Substitutions in a minibinder against acylphosphatase

Target sequence: MNDTKAVNALISGKVQGVWYRAWTVDEARKRGLAGWVRNRKDGTVEAVFAGPAEQVDDMVQACHQGPPLAKVAGVAVTPASSPHGESFEQRSTY

Starting binder sequence: QNFGLTDELFAKEIARLYAEAEAASSEEERKAAEEQLRSDLKELRQAYREARKDPELARRFAEMLERRQQ

This is the structural model for those sequences.
């Protein structure tokens, strides 16, 4: 179906130490999205969102705001392979 | 001053994180859950300290935690 997609989002700014990953898990699960989120050693947050295209796009828009303590400088989006499975989980720091 | 980030709210989020970690069913899942719990607790403490420095941030962070606990 043409109504699904998967993206990688690389989120920059003040985004670590601000509850970003937990917020991401909650928001992605509310939208029925599969994928994962993790911190990266360079200070960014990386996520993969997969599911209905409208929900993926809405999730990416939400990432520009993030949780209250976040100061998002940018969200860089590229196409991604769909993750295996239907869950959304945190991954260890990369 | 707590600005809505009460000790009770903080304790409830900690308890929620422990409950999530205890849902693990295999030894490998338990190890991963323990590492995730340590990471979450560290980040929660850091976020709590930062939020308390600014009344508006404290209020908004408290509201987010309350929604997670409903």
């Amino acid at each position: 179906m043409n109504d699904t997609k998967a993206v990688n989002a690389l989120i920059s700014g003040k985004v670590q130490g601000v509850w970003y990953r937990a917020w991401t898990v909650d928001e992605a699960r509310k939208r029925g999205l599969a994928g994962w989120v993790r911190n990266r050693k360079d200070g960014t947050v990386e996520a993969v969102f997969a599911g209905p295209a409208e929900q993926v796009d809405d999730m990416v828009q939400a990432c520009h705001q993030g949780p209250p303590l976040a100061k998002v400088a940018g969200v860089a989006v590229t196409p991604a392979s769909s993750p295996h499975g239907e869950s959304f989980e945190q991954r260890s720091t990369y | 001053q707590n600005f809505g980030l009460t000790d009770e709210l903080f304790a409830k989020e900690i308890a929620r994180l422990y409950a999530e970690a205890e849902a693990a069913s295999s030894e490998e899942e338990r190890k991963a859950a323990e590492e995730q719990l340590r990471s979450d607790l560290k980040e929660l403490r850091q976020a709590y300290r930062e939020a308390r420095k600014d009344p508006e941030l404290a209020r908004r962070f408290a509201e987010m935690l309350e929604r997670r606990q409903q």

All structures and binding changes here are computational predictions, unconfirmed by measurement.

Problem. The first template is the starting binder. Is its A51Y variant a predicted upgrade or downgrade for binding?

Solution. A downgrade. A51, in helix 2, rests against target L69. Tyrosine reaches further, touching target V18, P68 and L69 and hydrogen bonding to the V18 and L69 backbones. However, binder F61 loses target L69, and binder D40 loses target W19. The bulky ring may disturb its neighbours' fit.

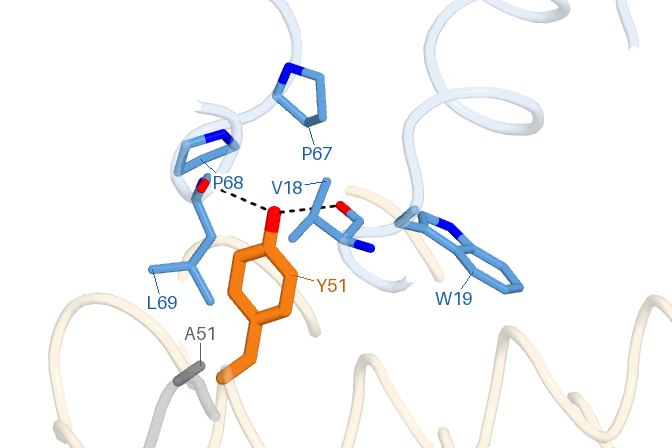
A51Y beside target V18, W19 and P67 to L69, with the old side chain gray, the new one orange and target residues blue. Only one of the repeated predictions is pictured each time, with dashes for its possible hydrogen bonds; a bond that most other predictions lack is treated as absent in the text.

Problem. With M64Q, is the binder expected to become less sticky toward the target?

Solution. No, stickier. M64, in helix 3, lies against target W19, P67 and P68. Glutamine keeps the W19 and P68 contacts and adds a hydrogen bond to the W19 backbone, which plausibly explains the gain. This variant becomes the template.

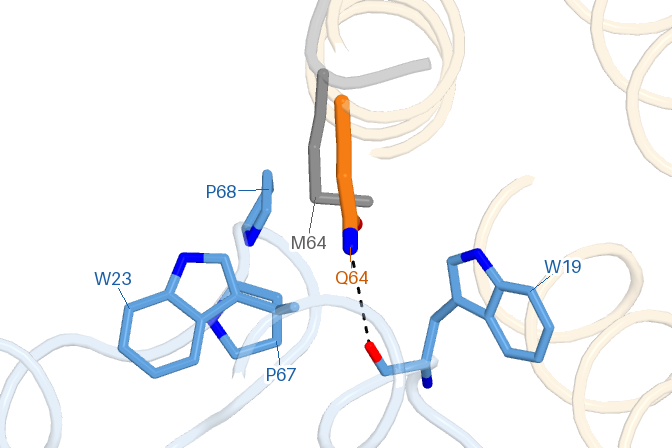
M64Q with target W19, W23, P67 and P68.

Problem. Compared with the template, does S39M improve predicted binding?

Solution. No, it declines sharply. The hydroxyl of S39, in helix 2, hydrogen bonds to target R21. Methionine only grazes target S92, apparently a poor exchange for that polar link.

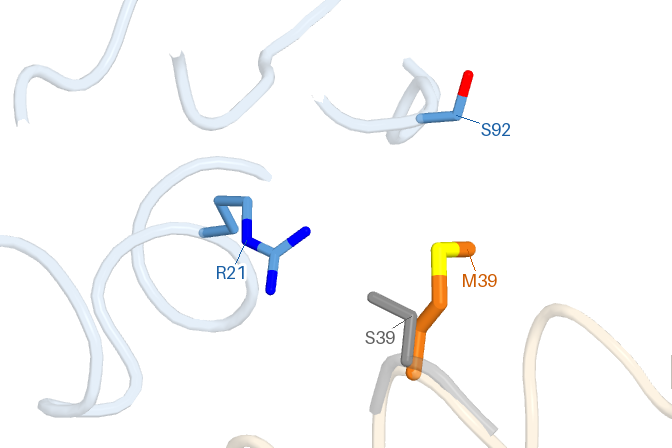
S39M with target R21 and S92.

Problem. Up, down or flat: how does F61L affect modelled binding?

Solution. Far down. F61, in helix 3, packs against both target W19 and L69. The leucine variant has no reliable bound pose, so its contacts are unknown. Spanning those two hydrophobic residues may require the larger aromatic ring.

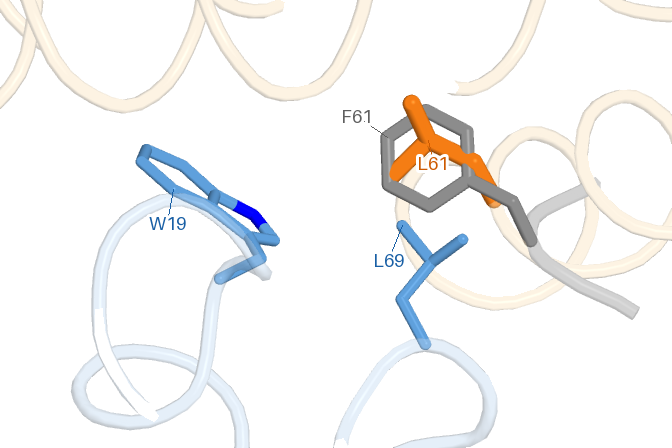
F61L with target W19 and L69.

Problem. R68E is predicted to impair recognition of the target. True?

Solution. Not true; it stays about steady. R68, in helix 3, touches target A22 and forms a salt bridge with target D26. Glutamate loses the bridge but still touches D26 and hydrogen bonds to target W19, perhaps compensating. The template keeps R68.

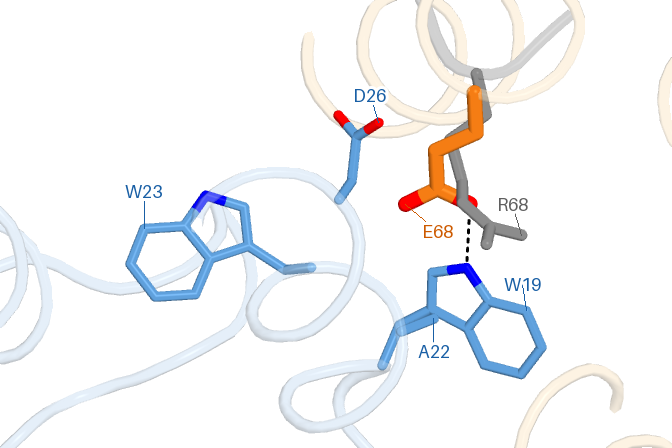
R68E with target W19, A22, W23 and D26.

Problem. Is E43G expected to help or harm binding?

Solution. It harms it greatly. E43, in helix 2, packs against target G17 and W19, hydrogen bonds to the W19 and Y20 backbones, and forms a salt bridge with target R21. Glycine removes that side chain and may loosen the helix; no trustworthy pose emerges.

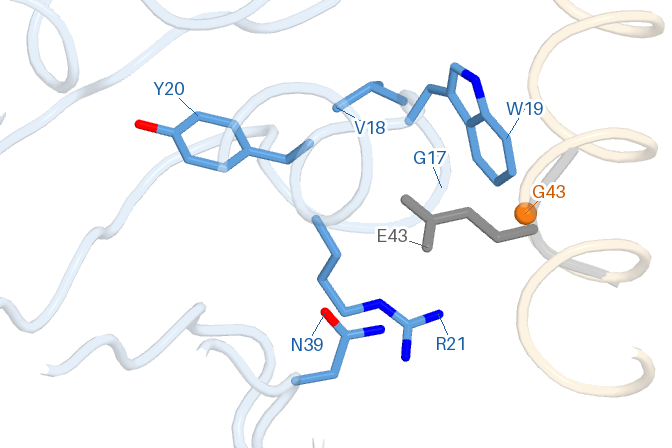
E43G laid onto the template's pose, with target G17 to R21 and N39.

Problem. Is E43S an upgrade or a downgrade in predicted binding?

Solution. A large downgrade. Serine still touches target W19 and hydrogen bonds to target R21, but loses glutamate's salt bridge and backbone hydrogen bonds. Binder Q64 also loses its bond to the target W19 backbone. This loop seems to need a carboxylate, which can accept several hydrogen bonds while pairing with arginine.

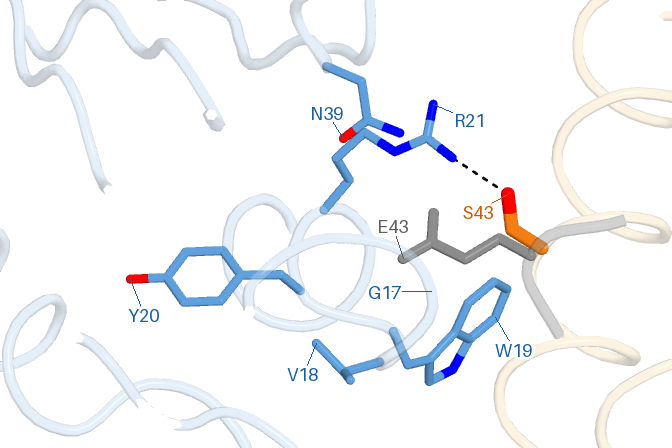
E43S with target G17 to R21 and N39.

Problem. With A32R and D40N together, is the binder predicted to become less sticky?

Solution. No, stickier. Both sit in helix 2. Position 32 makes no lasting target contact before or after, and N40, like D40, touches target W19 and hydrogen bonds to target Q90. Binder Q36 gains a hydrogen bond to the target Q90 backbone. The contacts explain little, and neither substitution can be credited alone. Both enter the template.

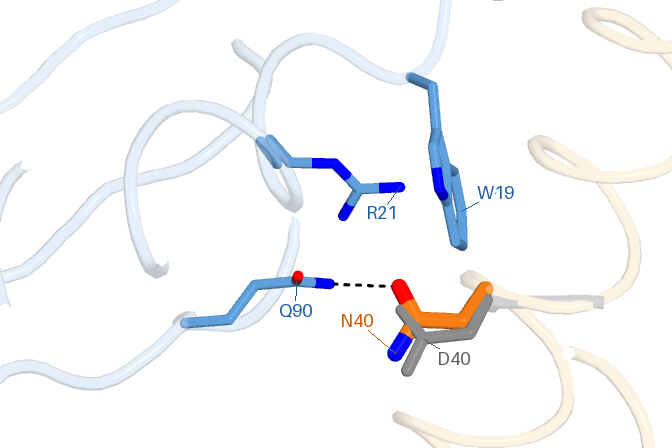
D40N with target W19, R21 and Q90.

Problem. Does combining E13A with Q64N improve computed binding over the template?

Solution. No, it falls steeply. In helix 1, alanine gives up E13's contact with target W19. Asparagine, shorter than Q64, loses the hydrogen bond to the target W19 backbone and only brushes W19, W23, P67 and P68. Either loss could be responsible.

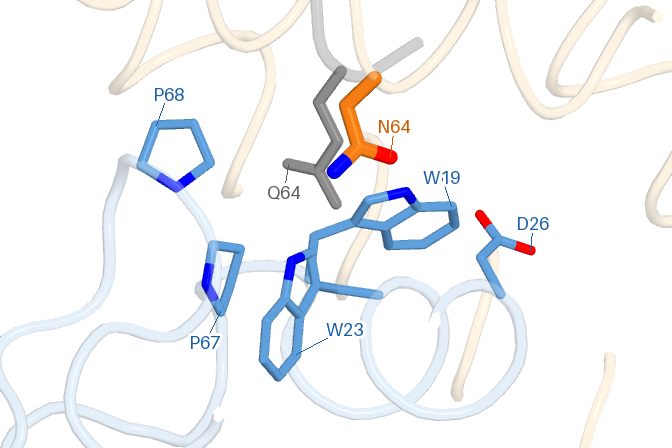
Q64N with target W19, W23, D26, P67 and P68.

Problem. Does E43D send predicted binding up, down or leave it flat?

Solution. Up. Aspartate keeps the salt bridge with target R21 and the contact with W19. Its backbone hydrogen bonds go to target G17 and V18, whereas glutamate's go to V18, W19 and Y20. Given the glycine and serine results, the charge appears important, and the shorter side chain may seat it better. D43 joins the template.

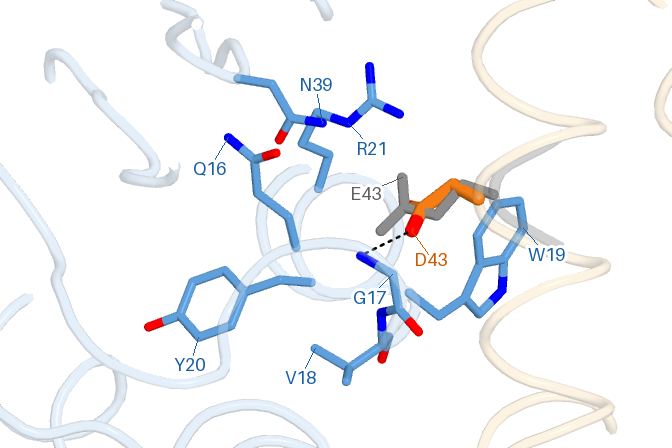
E43D with target Q16 to R21 and N39.

Problem. L57A would impair modelled recognition of the target. True?

Solution. True, severely. L57, in helix 3, packs against target L69. With alanine, the binder finds no dependable pose. A methyl group is probably too small to cover this hydrophobic spot.

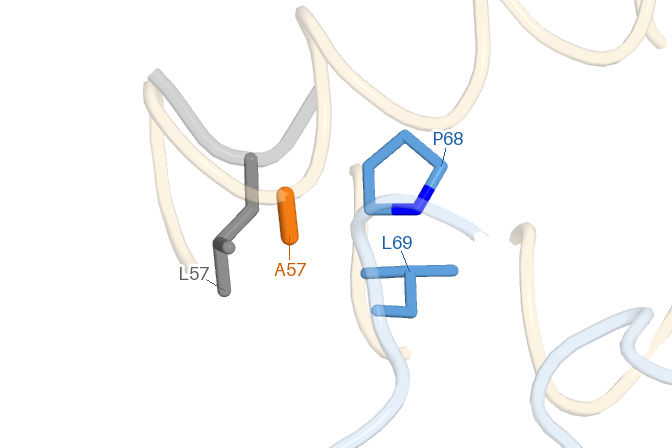
L57A laid onto the template's pose, with target P68 and L69.

Problem. Does Q36L help or harm predicted binding?

Solution. Neither, really. Q36, in helix 2, touches target Q90 and hydrogen bonds to its backbone. Leucine cannot make that bond but packs against target Q90 and R91, while binder E35 gains a hydrogen bond to target S92. The exchange seems even, and Q36 stays.

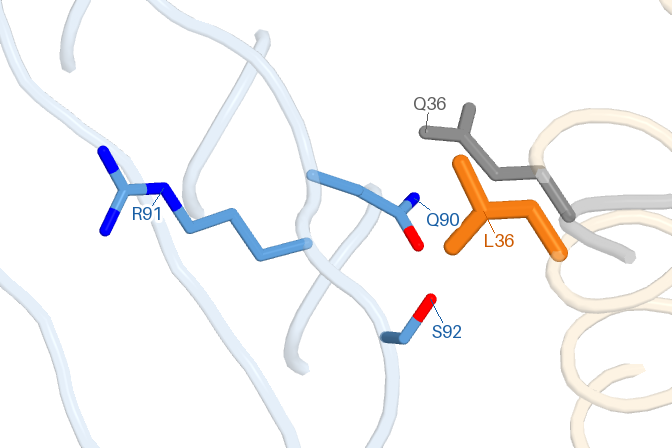
Q36L with target Q90, R91 and S92.

Problem. Is L44I an expected upgrade or downgrade for binding?

Solution. A major downgrade. Both leucine and isoleucine pack from helix 2 against target W19, and the only contact lost is between binder E50 and target K14, which hardly explains the drop. Isoleucine branches closer to the backbone and may fit the helix or the tryptophan less well.

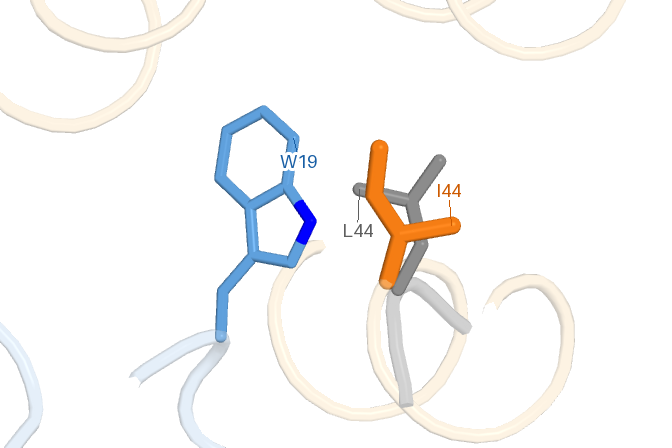
L44I with target W19.

Problem. With E50D and L57E together, is the modelled binder less sticky?

Solution. Yes, much less. E50, in helix 2, packs against target K14 and L69 and forms a salt bridge with K14; aspartate keeps only the bridge. E57 trades leucine's contact with target L69 for salt bridges with K14 and K71. The pose shifts, and binder E13 and N40 stop packing against target W19. The new charge pairs apparently cannot replace the lost packing.

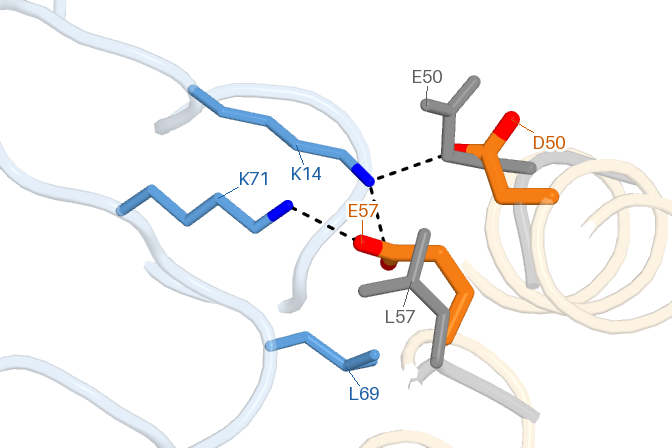
L57E and E50D with target K14, L69 and K71, the old binder laid onto the new pose.

Problem. Relative to the template, is E50W predicted to improve binding?

Solution. No, it declines. Tryptophan touches target K14 but loses glutamate's salt bridge with it and the contact with L69. Binder Q64 also loses its hydrogen bond to the target W19 backbone. An acidic side chain seems a better partner for this lysine.

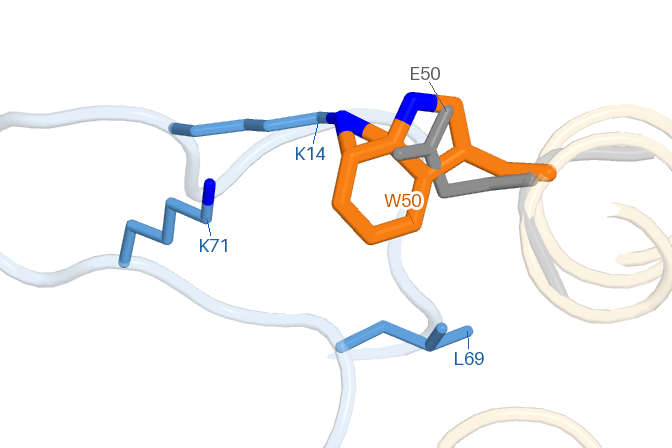
E50W with target K14, L69 and K71.

Problem. Up, down or flat: what does E50D alone do to computed binding?

Solution. Flat. Aspartate gives up glutamate's packing against target K14 and L69 but keeps the K14 salt bridge, suggesting that charge matters more than length here. It also points to L57E as the likely cause of the double variant's decline. The template keeps E50.

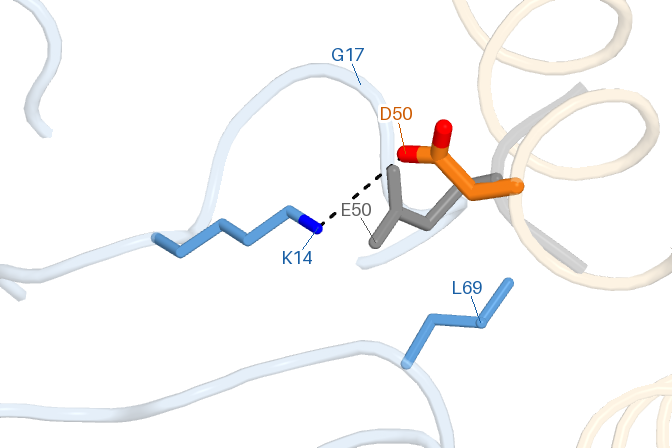
E50D with target K14, G17 and L69.

The best design carries A32R, D40N, E43D and M64Q, and is predicted to bind far better than the starting binder, with a confidently modelled interface.

Final binder sequence: QNFGLTDELFAKEIARLYAEAEAASSEEERKRAEEQLRSNLKDLRQAYREARKDPELARRFAEQLERRQQ

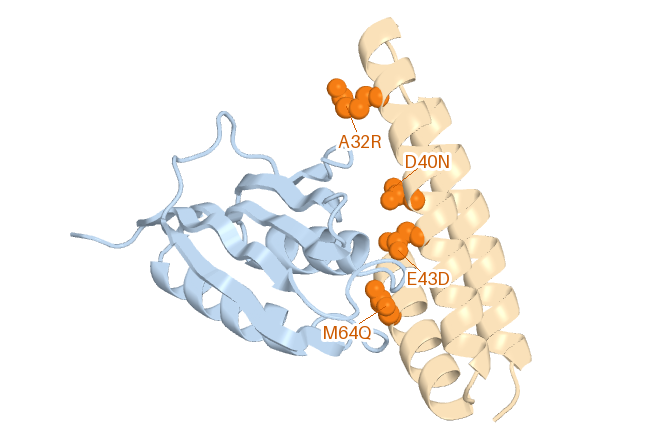
The final complex, with the target pale blue, the binder pale orange and side chains that differ from the start as orange spheres.

The predictions favor a binder that closely covers target W19 and L69 with hydrophobic side chains: leucine at binder positions 44 and 57, phenylalanine at 61, and a small residue nearby at 51. Around these they favor well-placed polar groups: aspartate at 43 for target R21 and the G17 and V18 backbones, serine at 39 for R21, glutamine at 64 for the W19 backbone, and either acidic residue at 50 for K14. Binder R32 and N40 are supported only as a pair, while positions 36 and 68 tolerate the alternatives tried.

The predictions disfavor shrinking binder L57 or F61, putting a charge at 57, isoleucine at 44, removing the acid at 43 or 50, and bulky residues at 39 or 51, even where a substitution creates new contacts.